# Mutating a nanobody against a HigA family antidote

The target is an addiction module HigA family antidote from Pseudomonadota: MSNSLIIKTITEDTTMMHSYPHPGEILKETVFTPLHLSVTDAAERLSMSRVALSRVLNGKAGISPDLALRLEKAGVSTARFWINLQANYDLWLARQHEQPSVRPLQATAA

The starting nanobody (VHH) is: AVQLQASGGGFVQPGGSLRLSCAASGFTGIYEIDNWFRQAPGKEREFVSEIRGPNGITYYADSVKGRFTISRDNSKNTVYLQMNSLRAEDTATYYCAKQVFSEATPSFTTYWGQGTQVTVSS

Predicted starting complex, target first:
């Protein structure tokens, strides 16, 4: 039996990122700023409180799946795009600190 | 195709100054991060400076803070590294890089320029 069925996924080129912008910064700078959106008006259109949206845009909260679906419904990319953006940031952030010792779950076949 | 052209390297005495340029063409990204890295012979490539996003947020390696300044000229699609108070340890090949965020995938793609040599020697 071969171990060839386990495929290592190569992540995108995040290893060269000195810093990684918060997903809220990306949302603000790629959507809000070019469209000149006010936080108050956008929050109303997205059916969320202004405070909740402001926290996302200021990097105090992540882009939730609910927000990702609302952005898609509002015509701003896809929900999967925003979910993947958040996941990429979370993974980069987790890499900034040392993980404890971990033993392999996959045994090497002889 | 995205292309980066780094220039401005040369020979300079300690305490001197140089200005590096990184001219970009073919970019269509919606969020960009511009970096300078350097590599001395026999050493790993190391981070020097970064400018990112429309607001131009800047970061510097500790070894260059107060001596180097990164800036952009968006009208020329060019990023600059002003290097002052140069030291022998600044001798390296300097590389510019641009990380471009694509709307199609929520990921950054890194593009590298060819290096420009900076030599600081008496």
């Amino acid at each position: 039996m071969s171990n060839s069925l386990i495929i290592k996924t190569i992540t995108e080129d995040t290893t060269m990122m000195h810093s990684y912008p918060h997903p809220g910064e990306i949302l603000k700078e790629t959507v809000f700023t070019p469209l000149h959106l006010s936080v108050t008006d956008a929050a109303e259109r997205l059916s969320m409180s202004r405070v909740a949206l402001s926290r996302v845009l200021n990097g105090k909260a992540g882009i939730s799946p609910d927000l990702a679906l609302r952005l898609e419904k509002a015509g701003v990319s896809t929900a999967r795009f925003w979910i993947n953006l958040q996941a990429n940031y979370d993974l980069w952030l987790a890499r900034q600190h040392e993980q404890p010792s971990v033993r392999p779950l996959q045994a090497t076949a002889a | 195709a995205v292309q980066l052209q780094a220039s401005g390297g040369g020979f300079v005495q300690p305490g001197g100054s140089l200005r590096l340029s990184c001219a970009a063409s073919g970019f269509t990204g919606i969020y960009e991060i511009d970096n300078w890295f350097r590599q001395a012979p026999g050493k790993e490539r190391e981070f020097v400076s970064e400018i990112r996003g429309p607001n131009g947020i800047t970061y510097y390696a500790d070894s260059v803070k107060g001596r180097f300044t990164i800036s952009r000229d968006n009208s020329k699609n060019t990023v600059y590294l002003q290097m002052n108070s140069l030291r022998a340890e600044d001798t390296a090949t300097y590389y510019c890089a641009k990380q471009v965020f694509s709307e199609a995938t929520p990921s950054f793609t890194t593009y590298w320029g060819q290096g420009t040599q900076v030599t600081v020697s008496s």

The target site combines a loop stretch, including Met17, His18, Ser19, Tyr20 and Pro21, with helical surfaces carrying Glu25, Ile26, Glu29, Thr30, Phe81, Asn84, Leu85 and Asn88. Below, target residues are always labelled as such, and all others are the binder's. Numbering runs sequentially along each chain, without an antibody scheme.

Every structure and binding outcome here comes from computation rather than experiment. Each step mutates the running best and is compared with it.

## Step 1: p.Pro106Ala

Pro106 in CDR3 rests against target Phe81, Asn84 and Leu85, and its backbone hydrogen-bonds to target Asn88. With p.Pro106Ala, predicted affinity rises, and this becomes the running best.

Alanine keeps the same contacts, so they don't explain the gain. Perhaps the loop settles more easily without proline's ring.

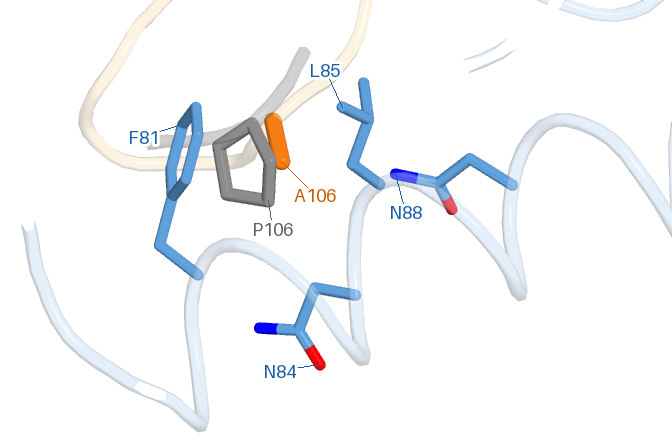
Close-up of p.Pro106Ala, with the old side chain gray, the new one orange, and target Phe81, Asn84, Leu85 and Asn88 blue. The close-ups each come from a single predicted structure, whose polar contacts are dashed; some don't hold up in repeat predictions, and the text doesn't count them.

## Step 2: p.Thr109Glu

Thr109 in CDR3 has no lasting contact with the target. The p.Thr109Glu change is neutral for predicted binding, and threonine stays.

Glutamate finds no steady partner either, which probably explains the indifference.

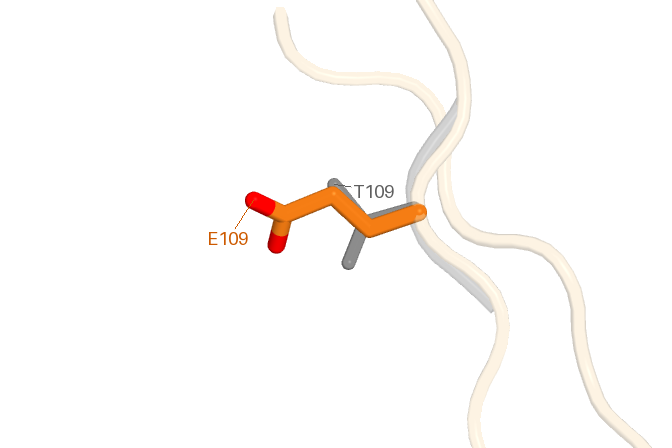
The p.Thr109Glu site, with the old binder overlaid on the new pose and no target residue near enough to draw.

## Step 3: p.Asn55Ala + p.Ile57Thr

In CDR2, Asn55 hydrogen-bonds to target Glu29, while Ile57 grazes target Glu25. The pair of mutations yields a binder predicted to grip more firmly, and both carry forward.

Ala55 bonds to target Glu29 through its backbone, Thr57 brushes the same residue, and Phe108 now reaches target Ile26. Smaller side chains may let the binder seat better, though neither mutation can be credited alone.

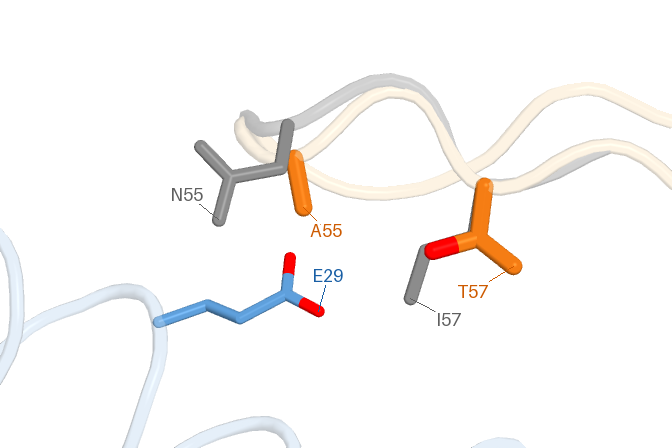
The p.Asn55Ala + p.Ile57Thr pair beside target Glu29, with the old binder overlaid on the new pose.

## Step 4: p.Arg52Tyr

Arg52 in CDR2 hydrogen-bonds to target Ser19, lies against target Pro21 and forms a salt bridge with target Glu25. Predicted affinity for p.Arg52Tyr is compromised, so arginine stays.

Tyrosine holds none of those contacts, and the Ala55 bond to target Glu29 also goes. A neutral ring seems a poor substitute for a long cation beside this acidic patch.

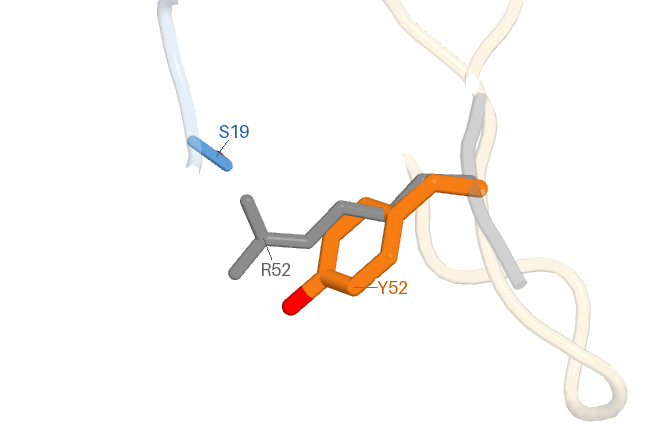
The p.Arg52Tyr mutation near target Ser19, with the old binder overlaid on the new pose.

## Step 5: p.Pro54Leu + p.Ser107Pro + p.Phe108Tyr

Pro54 in CDR2 leans on target Glu29. In CDR3, Ser107 skims target Tyr20 and Asn88, and Phe108 nestles among target Met17, Tyr20, Pro21 and Ile26. With these mutations, modelled affinity falls, and none is kept.

The pose shifts. Leu54 makes a backbone bond to target Glu29 and Pro107 meets the helix around target Phe81, but Tyr108 trades target Pro21 and Ile26 for target Thr14. Its hydroxyl may suit that nonpolar patch poorly, although the effect isn't isolated.

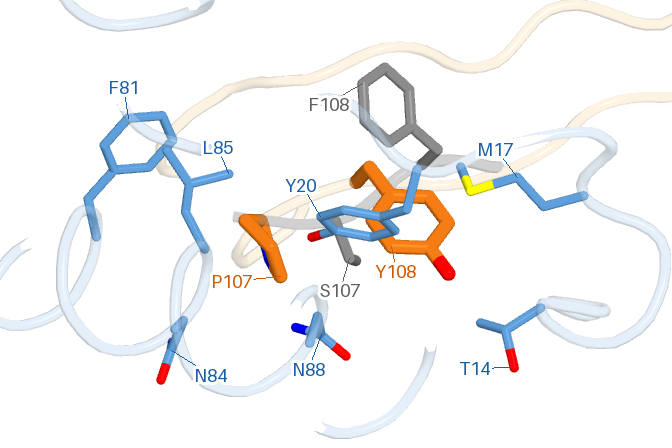
The p.Phe108Tyr and p.Ser107Pro mutations with target Thr14, Met17, Tyr20, Phe81, Asn84, Leu85 and Asn88.

## Step 6: p.Pro54His + p.Phe101Tyr

Pro54 touches target Glu29, and Phe101 in CDR3 sits against target Phe81 and Leu85. The double change hurts predicted binding badly and is dropped.

His54 bonds to target Glu29 through its backbone, and Tyr101 keeps the old partners. However, Ala106 loses target Phe81 and Tyr31 loses target Thr30. Added polarity or a changed CDR2 backbone could be unsettling the fit.

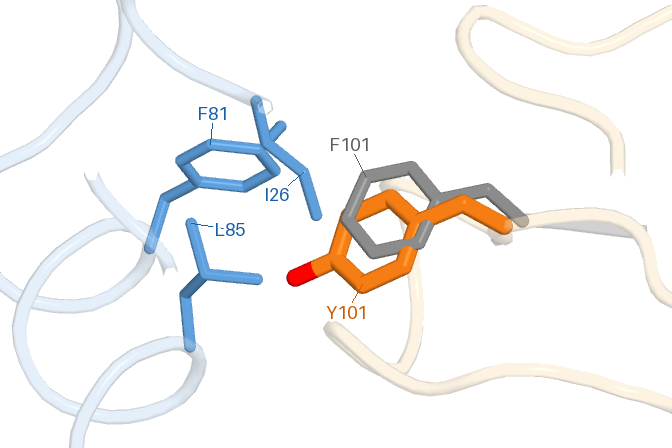
The p.Phe101Tyr mutation beside target Ile26, Phe81 and Leu85.

## Step 7: p.Ala106Pro + p.Phe108Asn

Ala106 engages the helix from target Phe81 to Asn88, while Phe108 covers target Met17, Tyr20, Pro21 and Ile26. Mutating both yields a binder expected to grip less firmly, so the running best stands.

In a shifted pose, Pro106 only grazes target Asn84. Asn108 retains just target Tyr20, now with a hydrogen bond. A small amide probably cannot replace the ring's packing, though proline already ranks below alanine at 106.

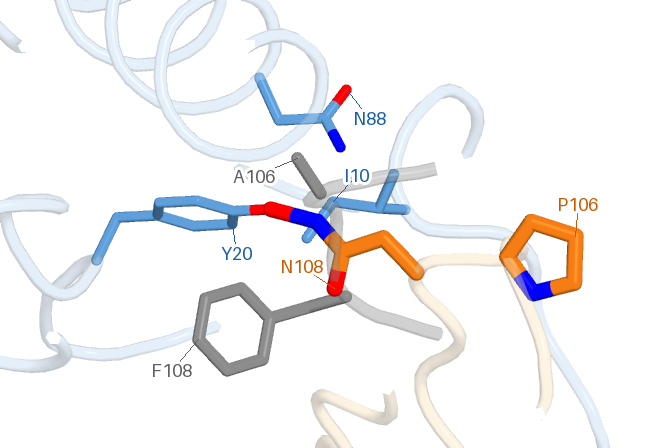
The p.Ala106Pro + p.Phe108Asn pair with target Ile10, Tyr20 and Asn88, the old binder overlaid on the new pose.

## Step 8: p.Thr110Trp

Thr110 in CDR3 lightly touches target Ile10, Thr11 and Met17. Computed affinity for p.Thr110Trp is compromised, and threonine stays.

Tryptophan presses on target Met16 and Met17, while framework Phe37 loses target His18. The bulky ring may gain its packing by disturbing the target loop.

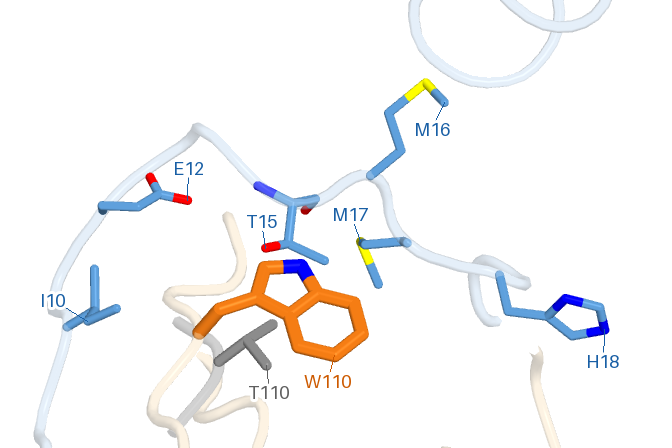
The p.Thr110Trp mutation among target Ile10, Glu12, Thr15, Met16, Met17 and His18.

## Step 9: p.Arg52Lys + p.Ala106Leu + p.Phe108Tyr

Arg52 holds target Ser19, Pro21 and Glu25. Ala106 sits on the helix around target Leu85, and Phe108 spans target Met17, Tyr20, Pro21 and Ile26. With all three mutated, predicted affinity falls steeply, and the set is discarded.

The binder moves. Lys52 preserves the hydrogen bond and salt bridge but loses target Pro21, Leu106 exchanges target Leu85 for target Arg80, and Tyr108 misses target Ile26. Several modest packing defects may be adding up.

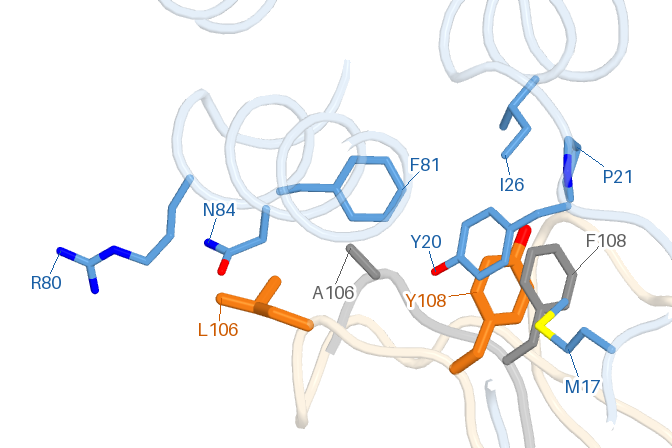
The p.Phe108Tyr and p.Ala106Leu mutations with target Met17, Tyr20, Pro21, Ile26, Arg80, Phe81 and Asn84.

## Step 10: p.Ile30Trp + p.Ala55Tyr + p.Gln99Lys

Ile30 in CDR1 contacts target Thr30, the Ala55 backbone bonds to target Glu29, and Gln99 in CDR3 lies against target Met17. The combined change greatly hurts modelled binding and is not kept.

Trp30 adds target Ile26 and Phe81, Tyr55 rests on target Glu29 and Thr33 without the backbone bond, and Lys99 still meets target Met17. These contacts hardly explain such a large drop. Crowding, or a charge beside methionine, might contribute.

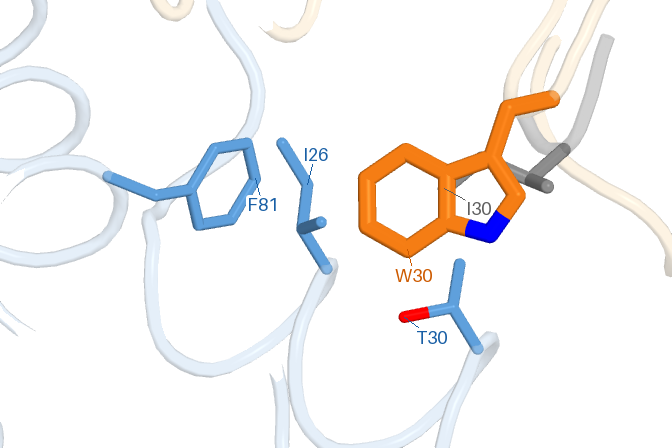
The p.Ile30Trp mutation with target Ile26, Thr30 and Phe81.

## Step 11: p.Pro54Glu

The Pro54 ring lies against target Glu29. Here p.Pro54Glu yields a binder predicted to hold less firmly, so proline remains.

Glu54 gains a backbone bond to target Glu29, but Ala55 loses its own, and Phe108 slips off target Ile26. Charge repulsion is plausible. Since leucine and histidine here also appear in losing variants, proline's shaping of the loop may matter too.

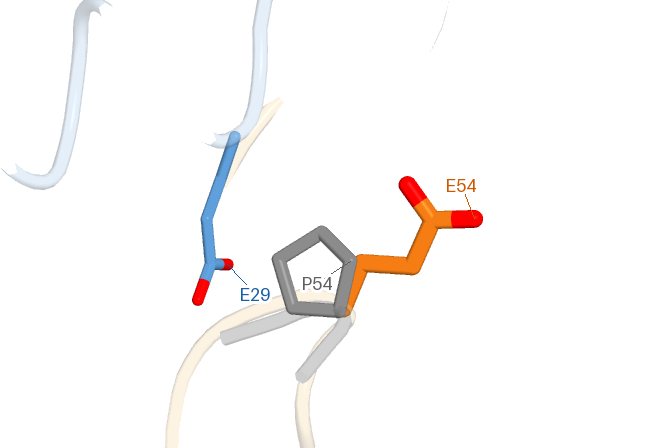
The p.Pro54Glu mutation next to target Glu29.

## Step 12: p.Tyr31Asn + p.Ile33Leu + p.Thr57Ile

Tyr31 in CDR1 spreads over target Pro21, Glu25, Ile26, Glu29 and Thr30, hydrogen-bonding to target Glu25. Ile33 touches target Pro21, and Thr57 brushes target Glu29. Predicted affinity for this trio is severely compromised, and it is dropped.

The pose shifts, with Asn31 reaching only target Ile26 and Glu29. Leu33 keeps target Pro21, and Ile57 has no stable partner. Losing tyrosine's broad coverage is a likely contributor, though it isn't tested alone.

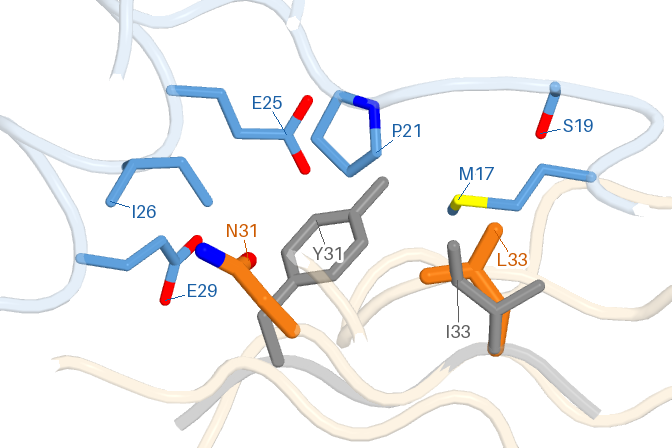
The p.Tyr31Asn and p.Ile33Leu mutations near target Pro21, Glu25, Ile26 and Glu29, with the old binder overlaid on the new pose.

## Step 13: p.Tyr31Arg + p.Ala106Lys

Tyr31 covers the patch around target Glu25 and Ile26, while Ala106 fits against target Phe81, Asn84 and Leu85. With both mutated, computed affinity falls sharply, and neither mutation is retained.

No reliable pose emerges, so there are no contacts to interpret. Long cations may simply fit these partly nonpolar surfaces badly.

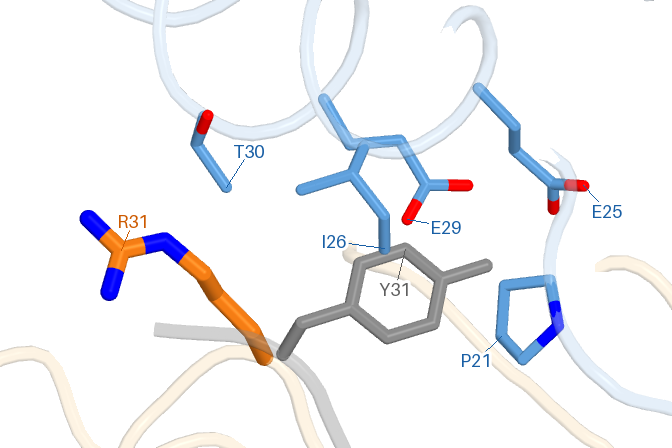
The p.Tyr31Arg mutation with target Pro21, Glu25, Ile26, Glu29 and Thr30.

## Step 14: p.Ala106Gly

Ala106 touches target Phe81, Asn84 and Leu85 and bonds to target Asn88. The p.Ala106Gly change hurts predicted binding, so alanine stays.

Glycine keeps the backbone bond but loses the packing, while Glu103 settles against target Phe81. This suggests that alanine's methyl group fills useful space, and it may also restrain the loop.

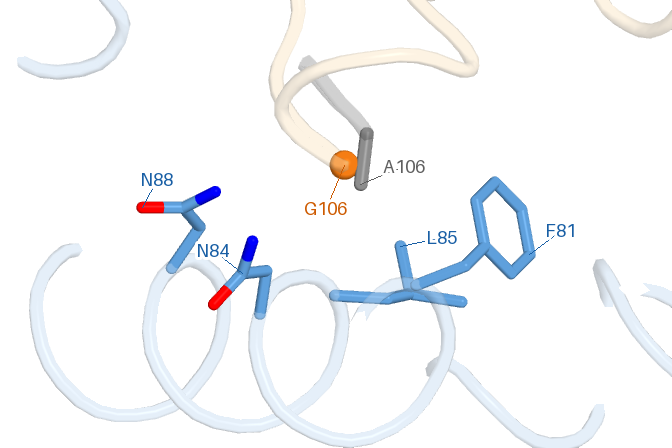
The p.Ala106Gly mutation facing target Phe81, Asn84, Leu85 and Asn88.

## Step 15: p.Phe101Ser + p.Tyr111Gly

Phe101 rests on target Phe81 and Leu85, and Tyr111 in CDR3 just reaches target Thr9. The pair of mutations yields a binder expected to grip far less firmly, and it is discarded.

The complex cannot be placed with confidence. Removing both rings could cost hydrophobic contact, CDR3's shape, or both.

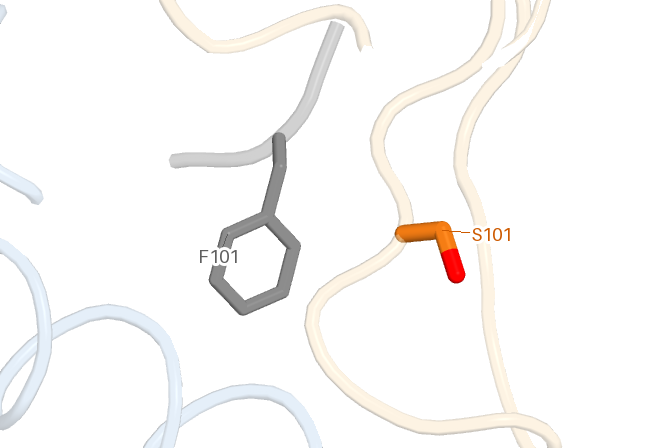
The p.Phe101Ser site, with the old binder overlaid on the new pose and no target residue near enough to draw.

## Step 16: p.Thr57Arg + p.Phe101Leu + p.Glu103Leu

Thr57 skims target Glu29, Phe101 contacts target Phe81 and Leu85, and Glu103 in CDR3 grazes target Phe81. Predicted affinity for this combination is improved, making it the running best.

Arg57 lies against target Glu25 and Leu103 against target Phe81, while Leu101 only brushes target Ile26, Phe81 and Leu85. A cation near the acidic patch and a hydrophobe on the aromatic ring both make chemical sense, but the contributions cannot be separated.

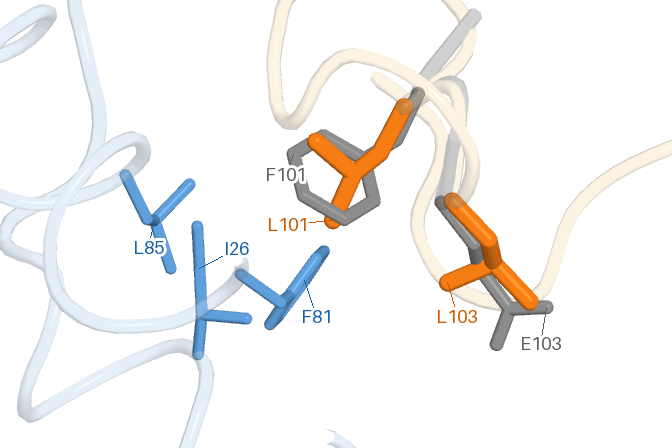
The p.Phe101Leu and p.Glu103Leu mutations beside target Ile26, Phe81 and Leu85.

## Step 17: p.Tyr31Phe + p.Phe108Met

Tyr31 hydrogen-bonds to target Glu25 and covers target Pro21, Ile26, Glu29 and Thr30. Phe108 contacts target Met17, Tyr20, Pro21 and Ile26. With these mutations, modelled affinity falls, and the running best stands.

Phe31 keeps the packing but lacks the hydrogen bond. Met108 gains a backbone bond to target Tyr20 yet loses target Met17 and Ile26. Either loss could account for the decline.

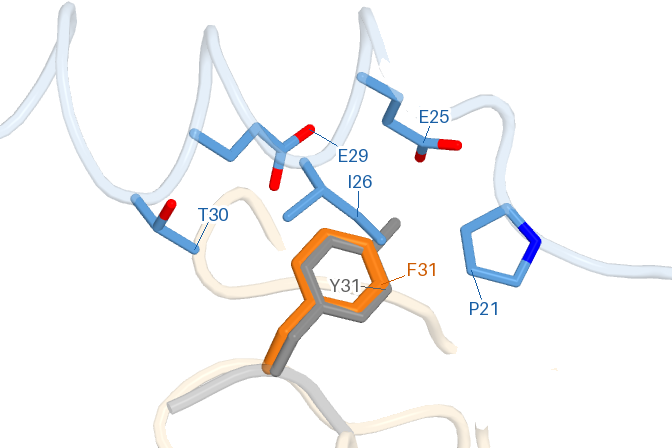
The p.Tyr31Phe mutation with target Pro21, Glu25, Ile26, Glu29 and Thr30.

## Step 18: p.Tyr31His + p.Phe108Met

Tyr31 and Phe108 again share target Pro21 and Ile26, with the tyrosine bonded to target Glu25. This change hurts predicted binding severely and is not kept.

His31 preserves that bond but loses target Glu29 and Thr30, and Met108 touches only target Tyr20 and Pro21. Because step 17 has the same methionine, the larger drop suggests that ring coverage at 31 matters more than the hydrogen bond alone.

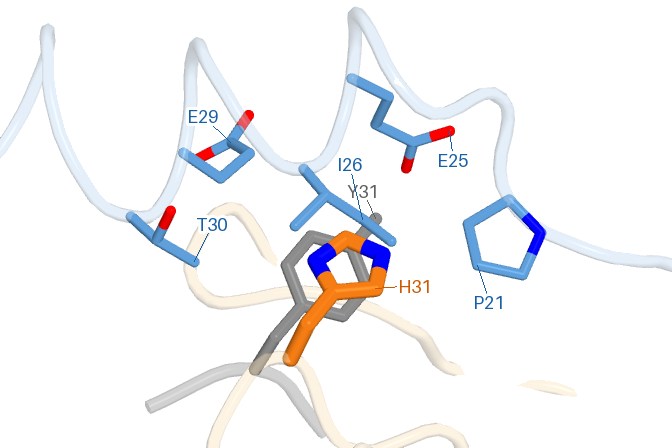
The p.Tyr31His mutation with target Pro21, Glu25, Ile26, Glu29 and Thr30.

## What this target wants

The overall best comes from step 16 and is predicted to bind far better than the start. Its net mutations are p.Asn55Ala + p.Ile57Arg + p.Phe101Leu + p.Glu103Leu + p.Pro106Ala.

Its sequence is: AVQLQASGGGFVQPGGSLRLSCAASGFTGIYEIDNWFRQAPGKEREFVSEIRGPAGRTYYADSVKGRFTISRDNSKNTVYLQMNSLRAEDTATYYCAKQVLSLATASFTTYWGQGTQVTVSS

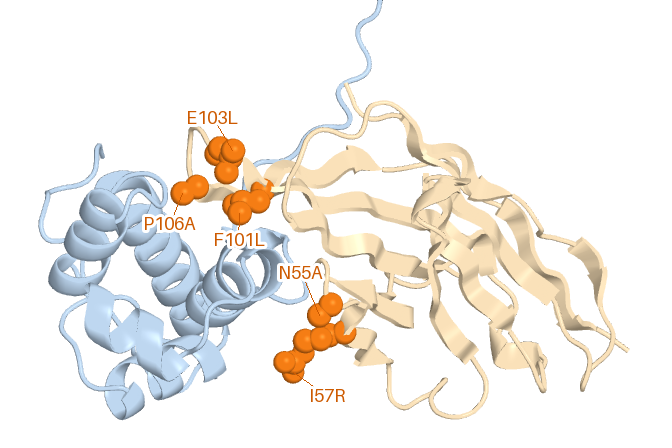
The final complex, with the target pale blue, the binder pale orange and side chains that differ from the start as orange spheres.

The predictions favor an aromatic core around target Pro21 and Ile26, made of Tyr31, which also bonds to target Glu25, and the nonpolar Phe108. Every replacement of either ranks lower, though always alongside other mutations. They also favor Arg52 bridging target Ser19 and Glu25, and proline at 54 against target Glu29. At 106, alanine appears well sized for the helix bearing target Phe81 and Leu85, outranking both proline and glycine.

Combined mutations lend more tentative support to a small residue at 55, arginine at 57, and leucines at 101 and 103 near target Phe81.

By these predictions, the things to avoid are tyrosine at 52, an acid at 54 and a bulky ring at 110, and probably polar substitutions at 101 or 108 and long side chains at 106. Extra contacts from a larger residue are no guarantee of better computed binding, particularly when existing ones are lost.